Student: An aspartate on a helix near the target's C-terminus stands out at this site, with arginines reaching it from both helices of a 70-residue minibinder. The target is an (S)-ureidoglycine aminohydrolase cupin domain-containing protein from Psilocybe cubensis.

Target sequence: MPFHVAKEQYIQSPHEYLPKAFNHPTVEHHDPPKGKESYLLPAVLDVQNGAEMTATYPGPCIYYVTEGEIEYEDRKNPGNTTVLREGGILHVEEGSLIRWTCKSPNGVKGFAVAHVPVSITSVDDFVALEQ

Starting binder: NKLSKEEKKLKRKIVIALKAILRKLRLAIRQVRHDYEDGEIDEETFEKEHEKLEKLVKEFRALFYYVLRQ

This is the structural model for those sequences.
């Protein structure tokens, strides 16, 4: 059964209150069907200039950039920073550890979807604390 | 404003606790929606409880990211 989330239903991300936050609104009204072990978790990217975040991935994730650009570094293979540009698609495998840095003056916007266990309720669960 | 070693340990504990609180709140929202779908609660009750929980999620999410940035 299809489930539609209008833009108005997810625009109220708390990130709007935090300057230079990594703004990664999760679709707040999307729940997995009862009895499932995993589901697709969508997210809208709206990341401000200066934001940084390290993410761990409990499932595979696909990103699509619609505006701007953002840098990423695979922390398991450090030393290589790559720019994900407008129109770009990135596949991130489960278990990855990725450092995101937005240096674009106007930030980056895009879309992401991850396939995760039902115990994962939001992309906030992806946030990793590095030493 | 660099954090001391002890402050970094406290920050980590607080962030872990906030993640746990947010997860519990979101699981509660999921349960309220399932209860409504199963006919256990009516639409008025669903909307009231859902709005209350969503407000808490917003507040704790803002705190979570504030602490994370410190």
């Amino acid at each position: 059964m299809p489930f539609h989330v209008a833009k108005e239903q997810y625009i109220q991300s708390p990130h709007e209150y935090l300057p230079k936050a990594f703004n990664h609104p999760t679709v707040e009204h999307h729940d997995p069907p009862k009895g499932k072990e995993s589901y697709l978790l969508p997210a809208v990217l709206d990341v401000q200039n200066g934001a940084e975040m390290t993410a761990t991935y409990p499932g595979p994730c696909i990103y699509y950039v619609t505006e701007g650009e953002i840098e990423y570094e695979d922390r398991k293979n450090p030393g290589n920073t790559t720019v994900l540009r407008e129109g770009g698609i990135l596949h991130v495998e489960e278990g990855s550890l990725i450092r995101w840095t937005c240096k674009s003056p106007n930030g980056v916007k895009g879309f992401a979807v991850a396939h995760v266990p039902v115990s994962i309720t939001s992309v906030d669960d992806f946030v990793a604390l590095e030493q | 404003n660099k954090l001391s070693k002890e402050e970094k340990k406290l920050k980590r504990k607080i962030v872990i606790a906030l993640k746990a609180i947010l997860r519990k709140l979101r699981l509660a929202i999921r349960q309220v929606r399932h209860d409504y779908e199963d006919g256990e609660i009516d639409e008025e009750t669903f909307e009231k409880e859902h709005e209350k929980l969503e407000k808490l999620v917003k507040e704790f999410r803002a705190l979570f990211y504030y602490v994370l940035r410190q």

How do they fit together?

Tutor: Every structure and outcome here is a computed prediction, untested by experiment. That aspartate, Asp124, forms salt bridges with binder Arg26 on helix 1 and Arg61 on helix 2. Helix 1 runs from the target's Leu129, past Thr121, to a loop bearing Asp31 and Lys34. Helix 2 lays hydrophobic side chains against target Val127.

Student: Does binding get worse or better in the first trial, R26H/R30H?

Tutor: Far worse, most likely. On helix 1, Arg26 pairs with target Asp124, while Arg30 lies against target Asp31 and Pro32 and hydrogen-bonds to the Val118 backbone. The variant has no reliable placement. Histidine is shorter and mostly neutral, so it probably suits this acidic surface poorly.

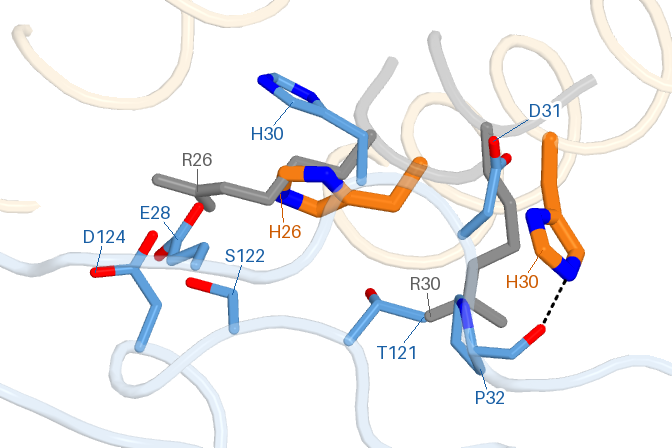
R26H/R30H near target Asp31, Pro32 and Asp124, with old side chains gray, new ones orange and target residues blue. These views use one predicted model apiece and draw its polar contacts as dashes; only those that persist from model to model count as bonds in the text.

Student: Does L22F/R26E weaken or strengthen the grip?

Tutor: It greatly weakens the predicted grip, leaving no trustworthy pose. Binder Leu22 has no steady contact to lose, but Glu26 would bring a negative charge toward target Asp124. Repulsion is plausible, though the bulkier Phe22 may contribute.

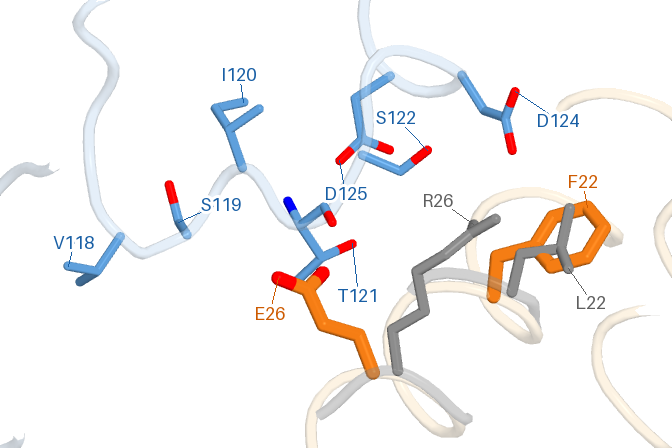
L22F/R26E laid onto the earlier pose, near target Thr121, Ser122 and Asp124.

Student: How does R12V alter recognition of the target?

Tutor: Predicted recognition is essentially unchanged. Arginine and valine at this helix 1 position both rest against target Leu129, so a small hydrocarbon seems enough for that contact.

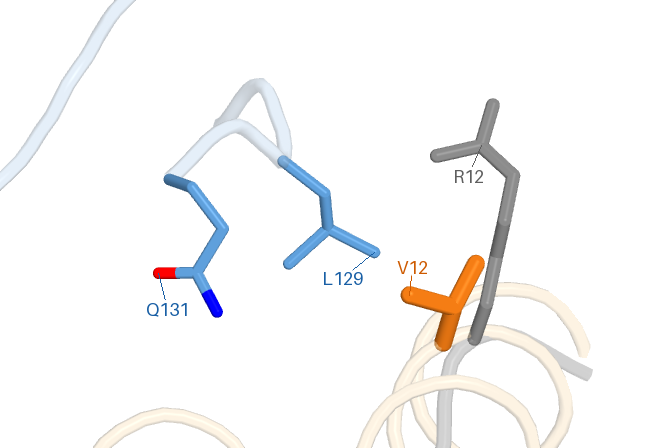
R12V beside target Leu129 and Gln131.

Student: Is binding worse or better with E54F?

Tutor: Most likely neither. On helix 2, Glu54 sits near the like-charged target Glu28. Phenylalanine instead touches Glu28 and His29, and binder Arg26 gains a hydrogen bond to target Ser122. These attractive-looking changes bring no clear benefit, so the starting design remains the current lead.

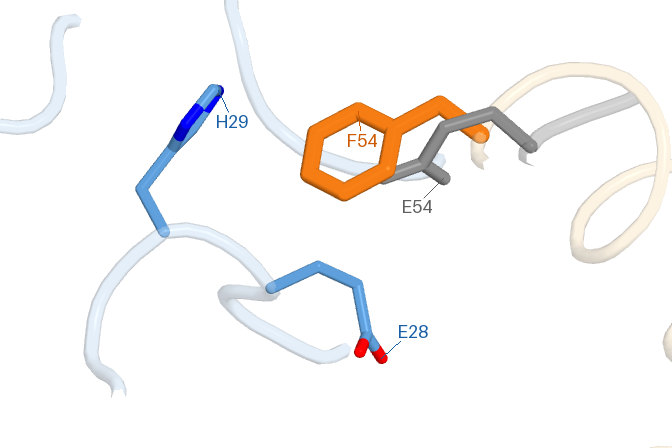
E54F beside target Glu28 and His29.

Student: What does R23N/Y65F do to the grip?

Tutor: It is predicted to strengthen it, and this becomes the current lead. On helix 1, Arg23 only grazes the target, whereas Asn23 hydrogen-bonds to target Thr121 and the Ser119 backbone. On helix 2, Phe65 trades tyrosine's hydrogen bond to target Asp124, and its packing there and on Val127, for contact with Leu18. A short amide seems to suit the polar loop, and a nonpolar ring the leucine, but neither mutation is tested alone. Binder Arg12 also gains a hydrogen bond to the target's Leu129 backbone.

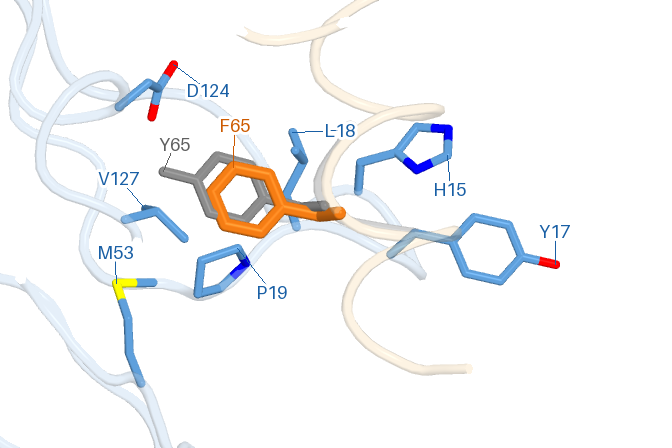
Y65F among target Leu18, Asp124 and Val127.

Student: How does R61F/Y66F affect recognition?

Tutor: Predicted recognition worsens sharply, with no dependable pose. On helix 2, Arg61 pairs with target Asp124 and Tyr66 leans on target Tyr17. Phenylalanine keeps a ring at 66 but cannot form a salt bridge at 61, which seems the likelier problem.

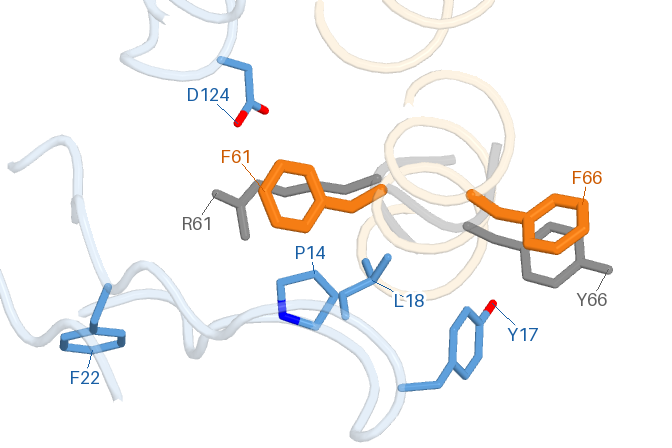
R61F/Y66F near target Tyr17, Phe22 and Asp124.

Student: Does R26A/R61M make binding worse or better?

Tutor: Much worse, most likely. Both binder arginines that pair with target Asp124 are gone, and no convincing complex emerges. Methionine offers length without charge, and alanine offers neither, so the aspartate presumably goes unpartnered.

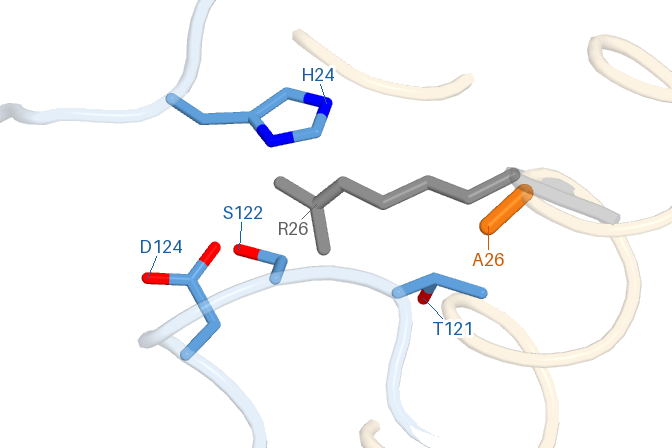
R26A laid onto the earlier pose, near target Thr121, Ser122 and Asp124.

Student: Does R12L/E54L loosen or tighten the grip?

Tutor: It loosens the modelled grip. Leu12 still touches target Leu129 but cannot hydrogen-bond to its backbone, and binder Leu68 loses contact with that residue too. Those losses may outweigh the new packing of Leu54 on target Ile11 and Phe65 on target Asp124.

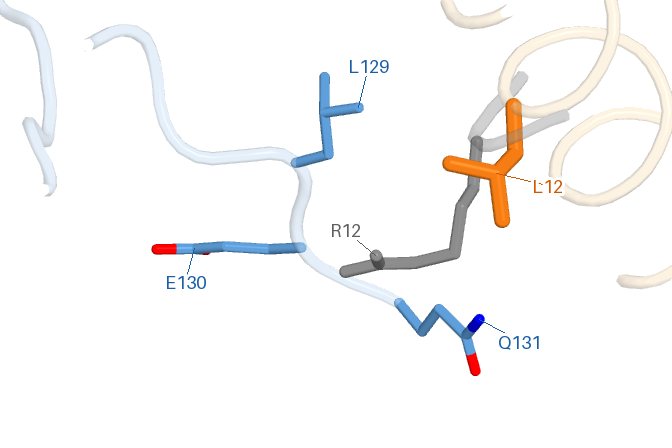
R12L beside target Leu129, Glu130 and Gln131.

Student: How does F46I change recognition?

Tutor: Recognition is expected to stay about the same. Neither side chain at this helix 2 position makes lasting contact with the target, which probably explains the tolerance.

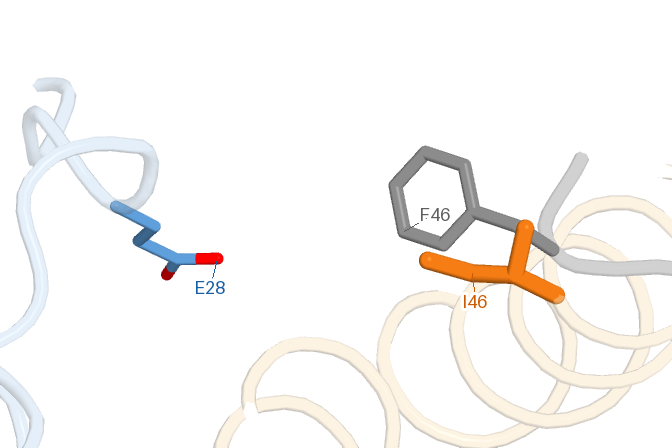
F46I shown with target Glu28.

Student: Is binding better or worse with R12V/L68W?

Tutor: Worse, most likely. On helix 2, Trp68 keeps leucine's contacts with target Val127 and Leu129 and adds Met53, while Val12 loses the hydrogen bond to the Leu129 backbone. The starting design lacks that bond, which may be why it tolerates R12V. The bulky tryptophan could equally be responsible.

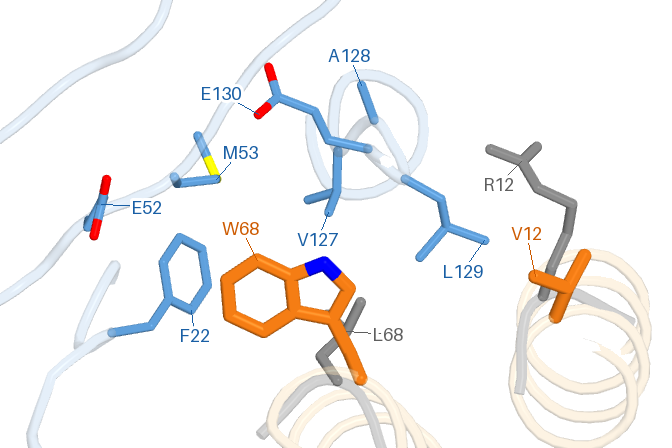
R12V/L68W near target Met53, Val127 and Leu129.

Student: Does R30L weaken or strengthen the grip?

Tutor: It weakens the predicted grip severely. Leucine still lies against target Asp31 and Pro32, but loses the current lead's salt bridge to Asp31 and hydrogen bond to the Val118 backbone. Binder Arg12 also loses its backbone bond. Packing alone apparently cannot replace arginine's charged tip.

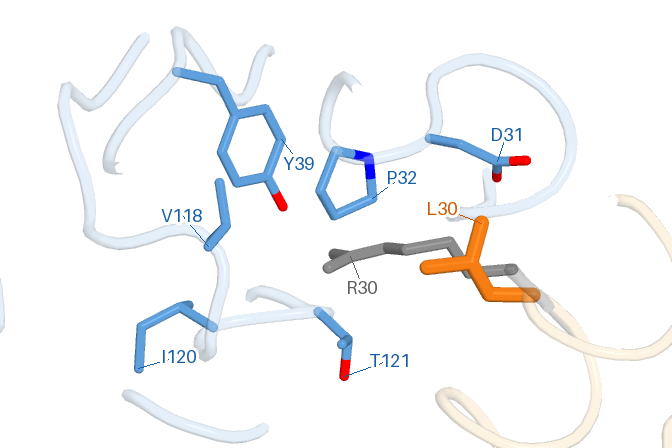
R30L among target Asp31, Pro32 and Val118.

Student: What happens to recognition with K58Q?

Tutor: Little changes in the prediction. In the current lead, Lys58 on helix 2 has no stable target partner, and glutamine finds none, so that charge seems dispensable.

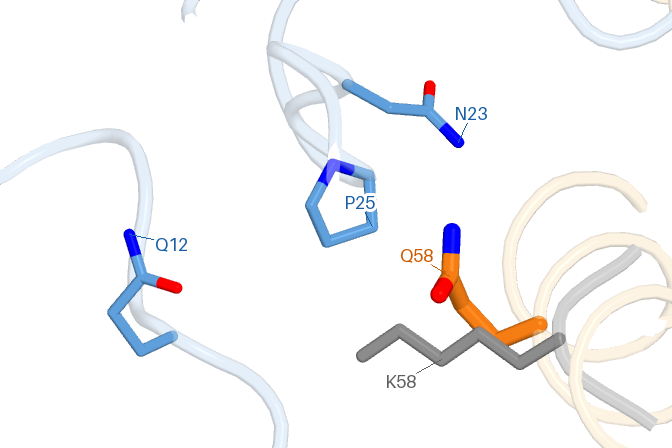
K58Q shown with target Gln12, Asn23 and Pro25.

Student: Does binding get worse or better with R33N/R61E?

Tutor: Far worse, most likely, and the binder cannot be placed with confidence. On helix 1, Arg33 pairs with target Asp31 and hydrogen-bonds to the Glu28 backbone. Asparagine lacks its reach and charge, while Glu61 would face target Asp124 with a like charge. Either could do the damage.

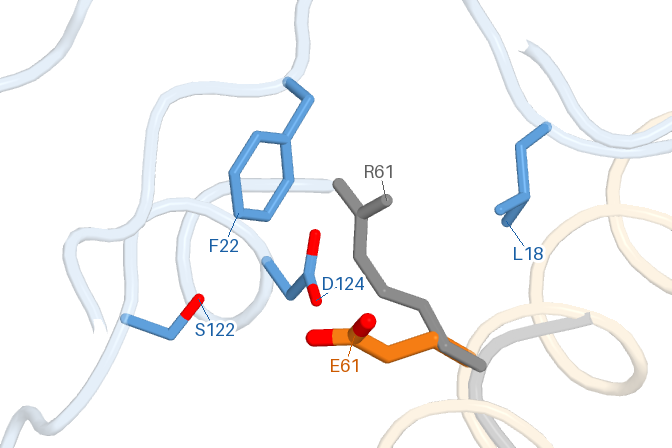
R61E laid onto the earlier pose, near target Phe22 and Asp124.

Student: Is the grip weaker or stronger with H34Y/Y66F?

Tutor: Stronger, by prediction, and both mutations join the current lead. On helix 1, His34 touches only target Lys34. Tyrosine keeps that contact, reaches Asp31 and hydrogen-bonds to the Pro32 backbone. Phe66 leaves target Tyr17 and just brushes Leu18, and binder Leu68 slips off target Leu129. Tyrosine's longer reach is a plausible cause, though it is not isolated. The result also points to R61F as the trouble in R61F/Y66F.

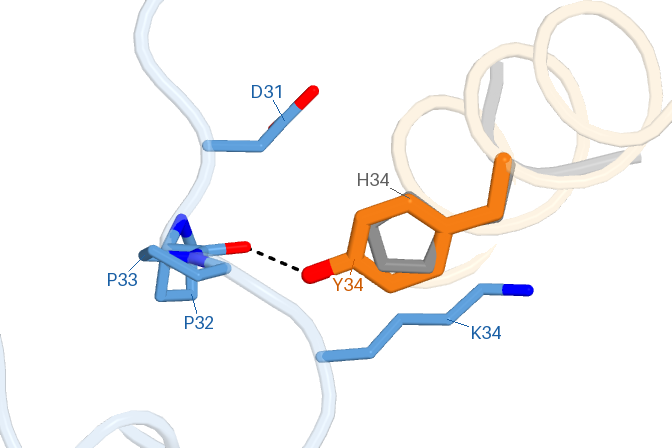
H34Y beside target Asp31, Pro32 and Lys34.

Student: How does Y34V/F65R alter recognition?

Tutor: Predicted recognition deteriorates badly, and the pose becomes uncertain. Valine cannot supply tyrosine's hydrogen bond to target Pro32, and arginine brings charge to where Phe65 meets the nonpolar target Leu18. Both may matter.

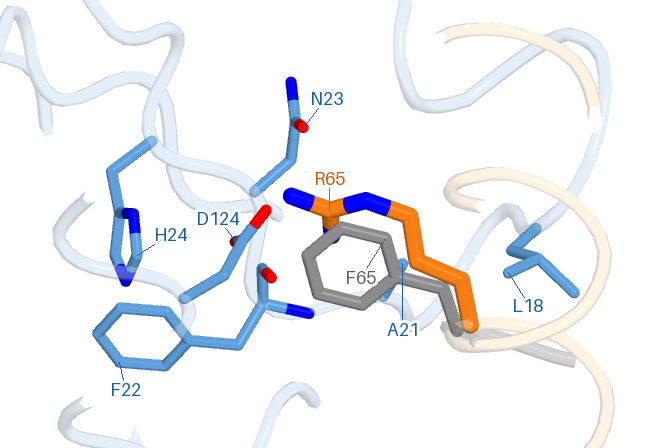
F65R laid onto the earlier pose, near target Leu18, Phe22 and Asp124.

Student: Is binding worse or better with I16E?

Tutor: Better, most likely, so the current lead takes on Glu16. Isoleucine at this helix 1 position has no steady contact, and glutamate only skims target Val127. The contacts don't explain the gain.

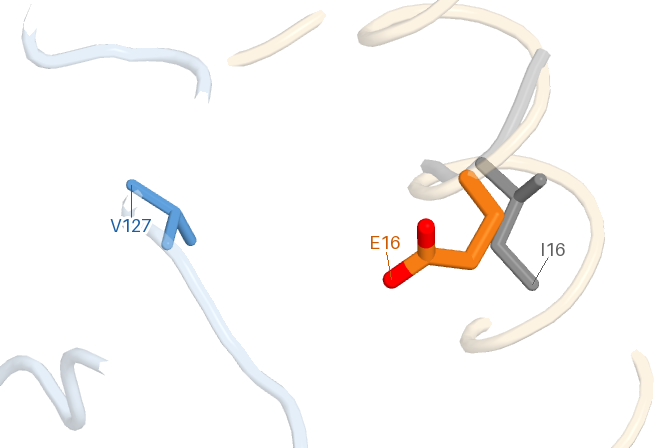
I16E beside target Val127.

Student: Does R30T strengthen or weaken the grip?

Tutor: It weakens the computed grip. Threonine stays against target Asp31 and Pro32 and hydrogen-bonds to Asp31, but loses the salt bridge and the bond to the Val118 backbone. Its hydroxyl may explain why the drop is milder than with leucine, although the two trials start from different designs.

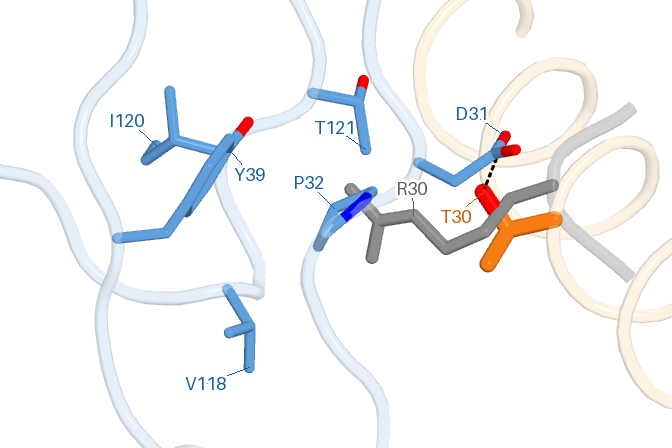
R30T among target Asp31, Pro32 and Val118.

Student: How does recognition respond to K11E/D38N?

Tutor: It is predicted to worsen. At one end of helix 1, Glu11 touches target Leu129 as lysine does. At the other, Asp38's salt bridge with target Lys34 gives way to a glancing contact from asparagine. The lost charge pair is the visible suspect, but the charge reversal at 11 may contribute.

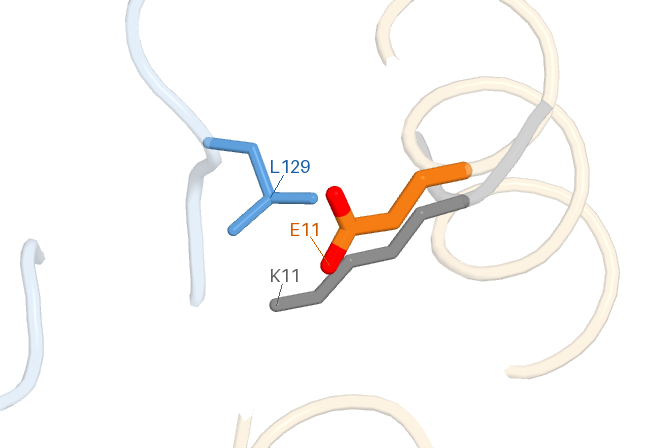
K11E beside target Leu129.

Student: Does F65H make binding worse or better?

Tutor: Most likely neither. Phe65 now touches target His15 and Leu18. Histidine keeps the Leu18 contact, and binder Arg33 gains packing against target Asp31. Another ring seems acceptable here, but the current lead keeps phenylalanine.

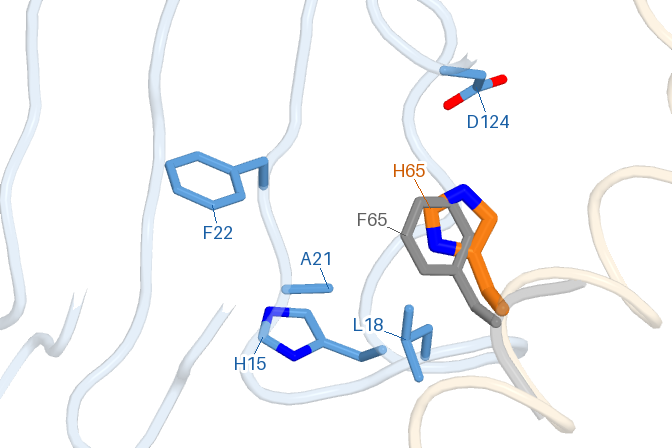
F65H near target His15, Leu18 and Phe22.

Student: Which design comes out best overall?

Tutor: The one carrying I16E/R23N/H34Y/Y65F/Y66F, which is predicted to bind far better than the start, with a confidently modelled interface.

Final binder: NKLSKEEKKLKRKIVEALKAILNKLRLAIRQVRYDYEDGEIDEETFEKEHEKLEKLVKEFRALFFFVLRQ

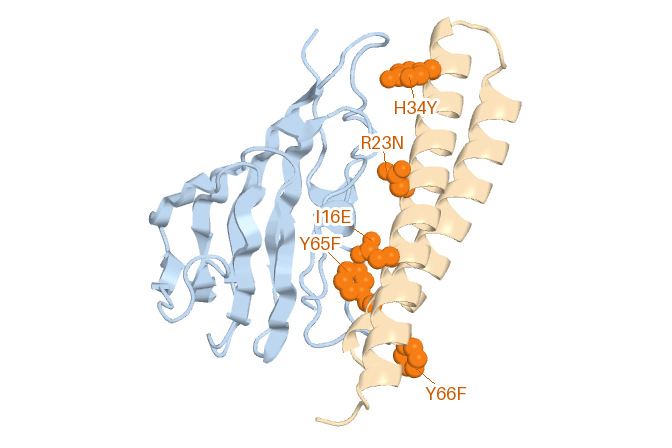
The final complex, with the target pale blue, the binder pale orange and side chains that differ from the start as orange spheres.

Student: What does this target want from a binder?

Tutor: The predictions favor long, positive side chains facing its aspartates: binder Arg26 and Arg61 at target Asp124, and binder Arg30 and Arg33 at target Asp31. The evidence is cleanest for Arg30, since the others change only alongside another mutation.

Around those, they favor hydrogen bonds to loop backbone, from binder Asn23 to target Ser119 and binder Tyr34 to target Pro32, and probably an acid at binder position 38 for target Lys34. An uncharged ring at binder position 65 suits target Leu18, while binder Val15, Phe64 and Leu68 cover target Leu129 and Val127. Binder Glu16 is favored for reasons that remain unclear.

They argue against shortening, neutralizing or reversing the charge of those central arginines, and against trading a polar bond for hydrophobic packing alone.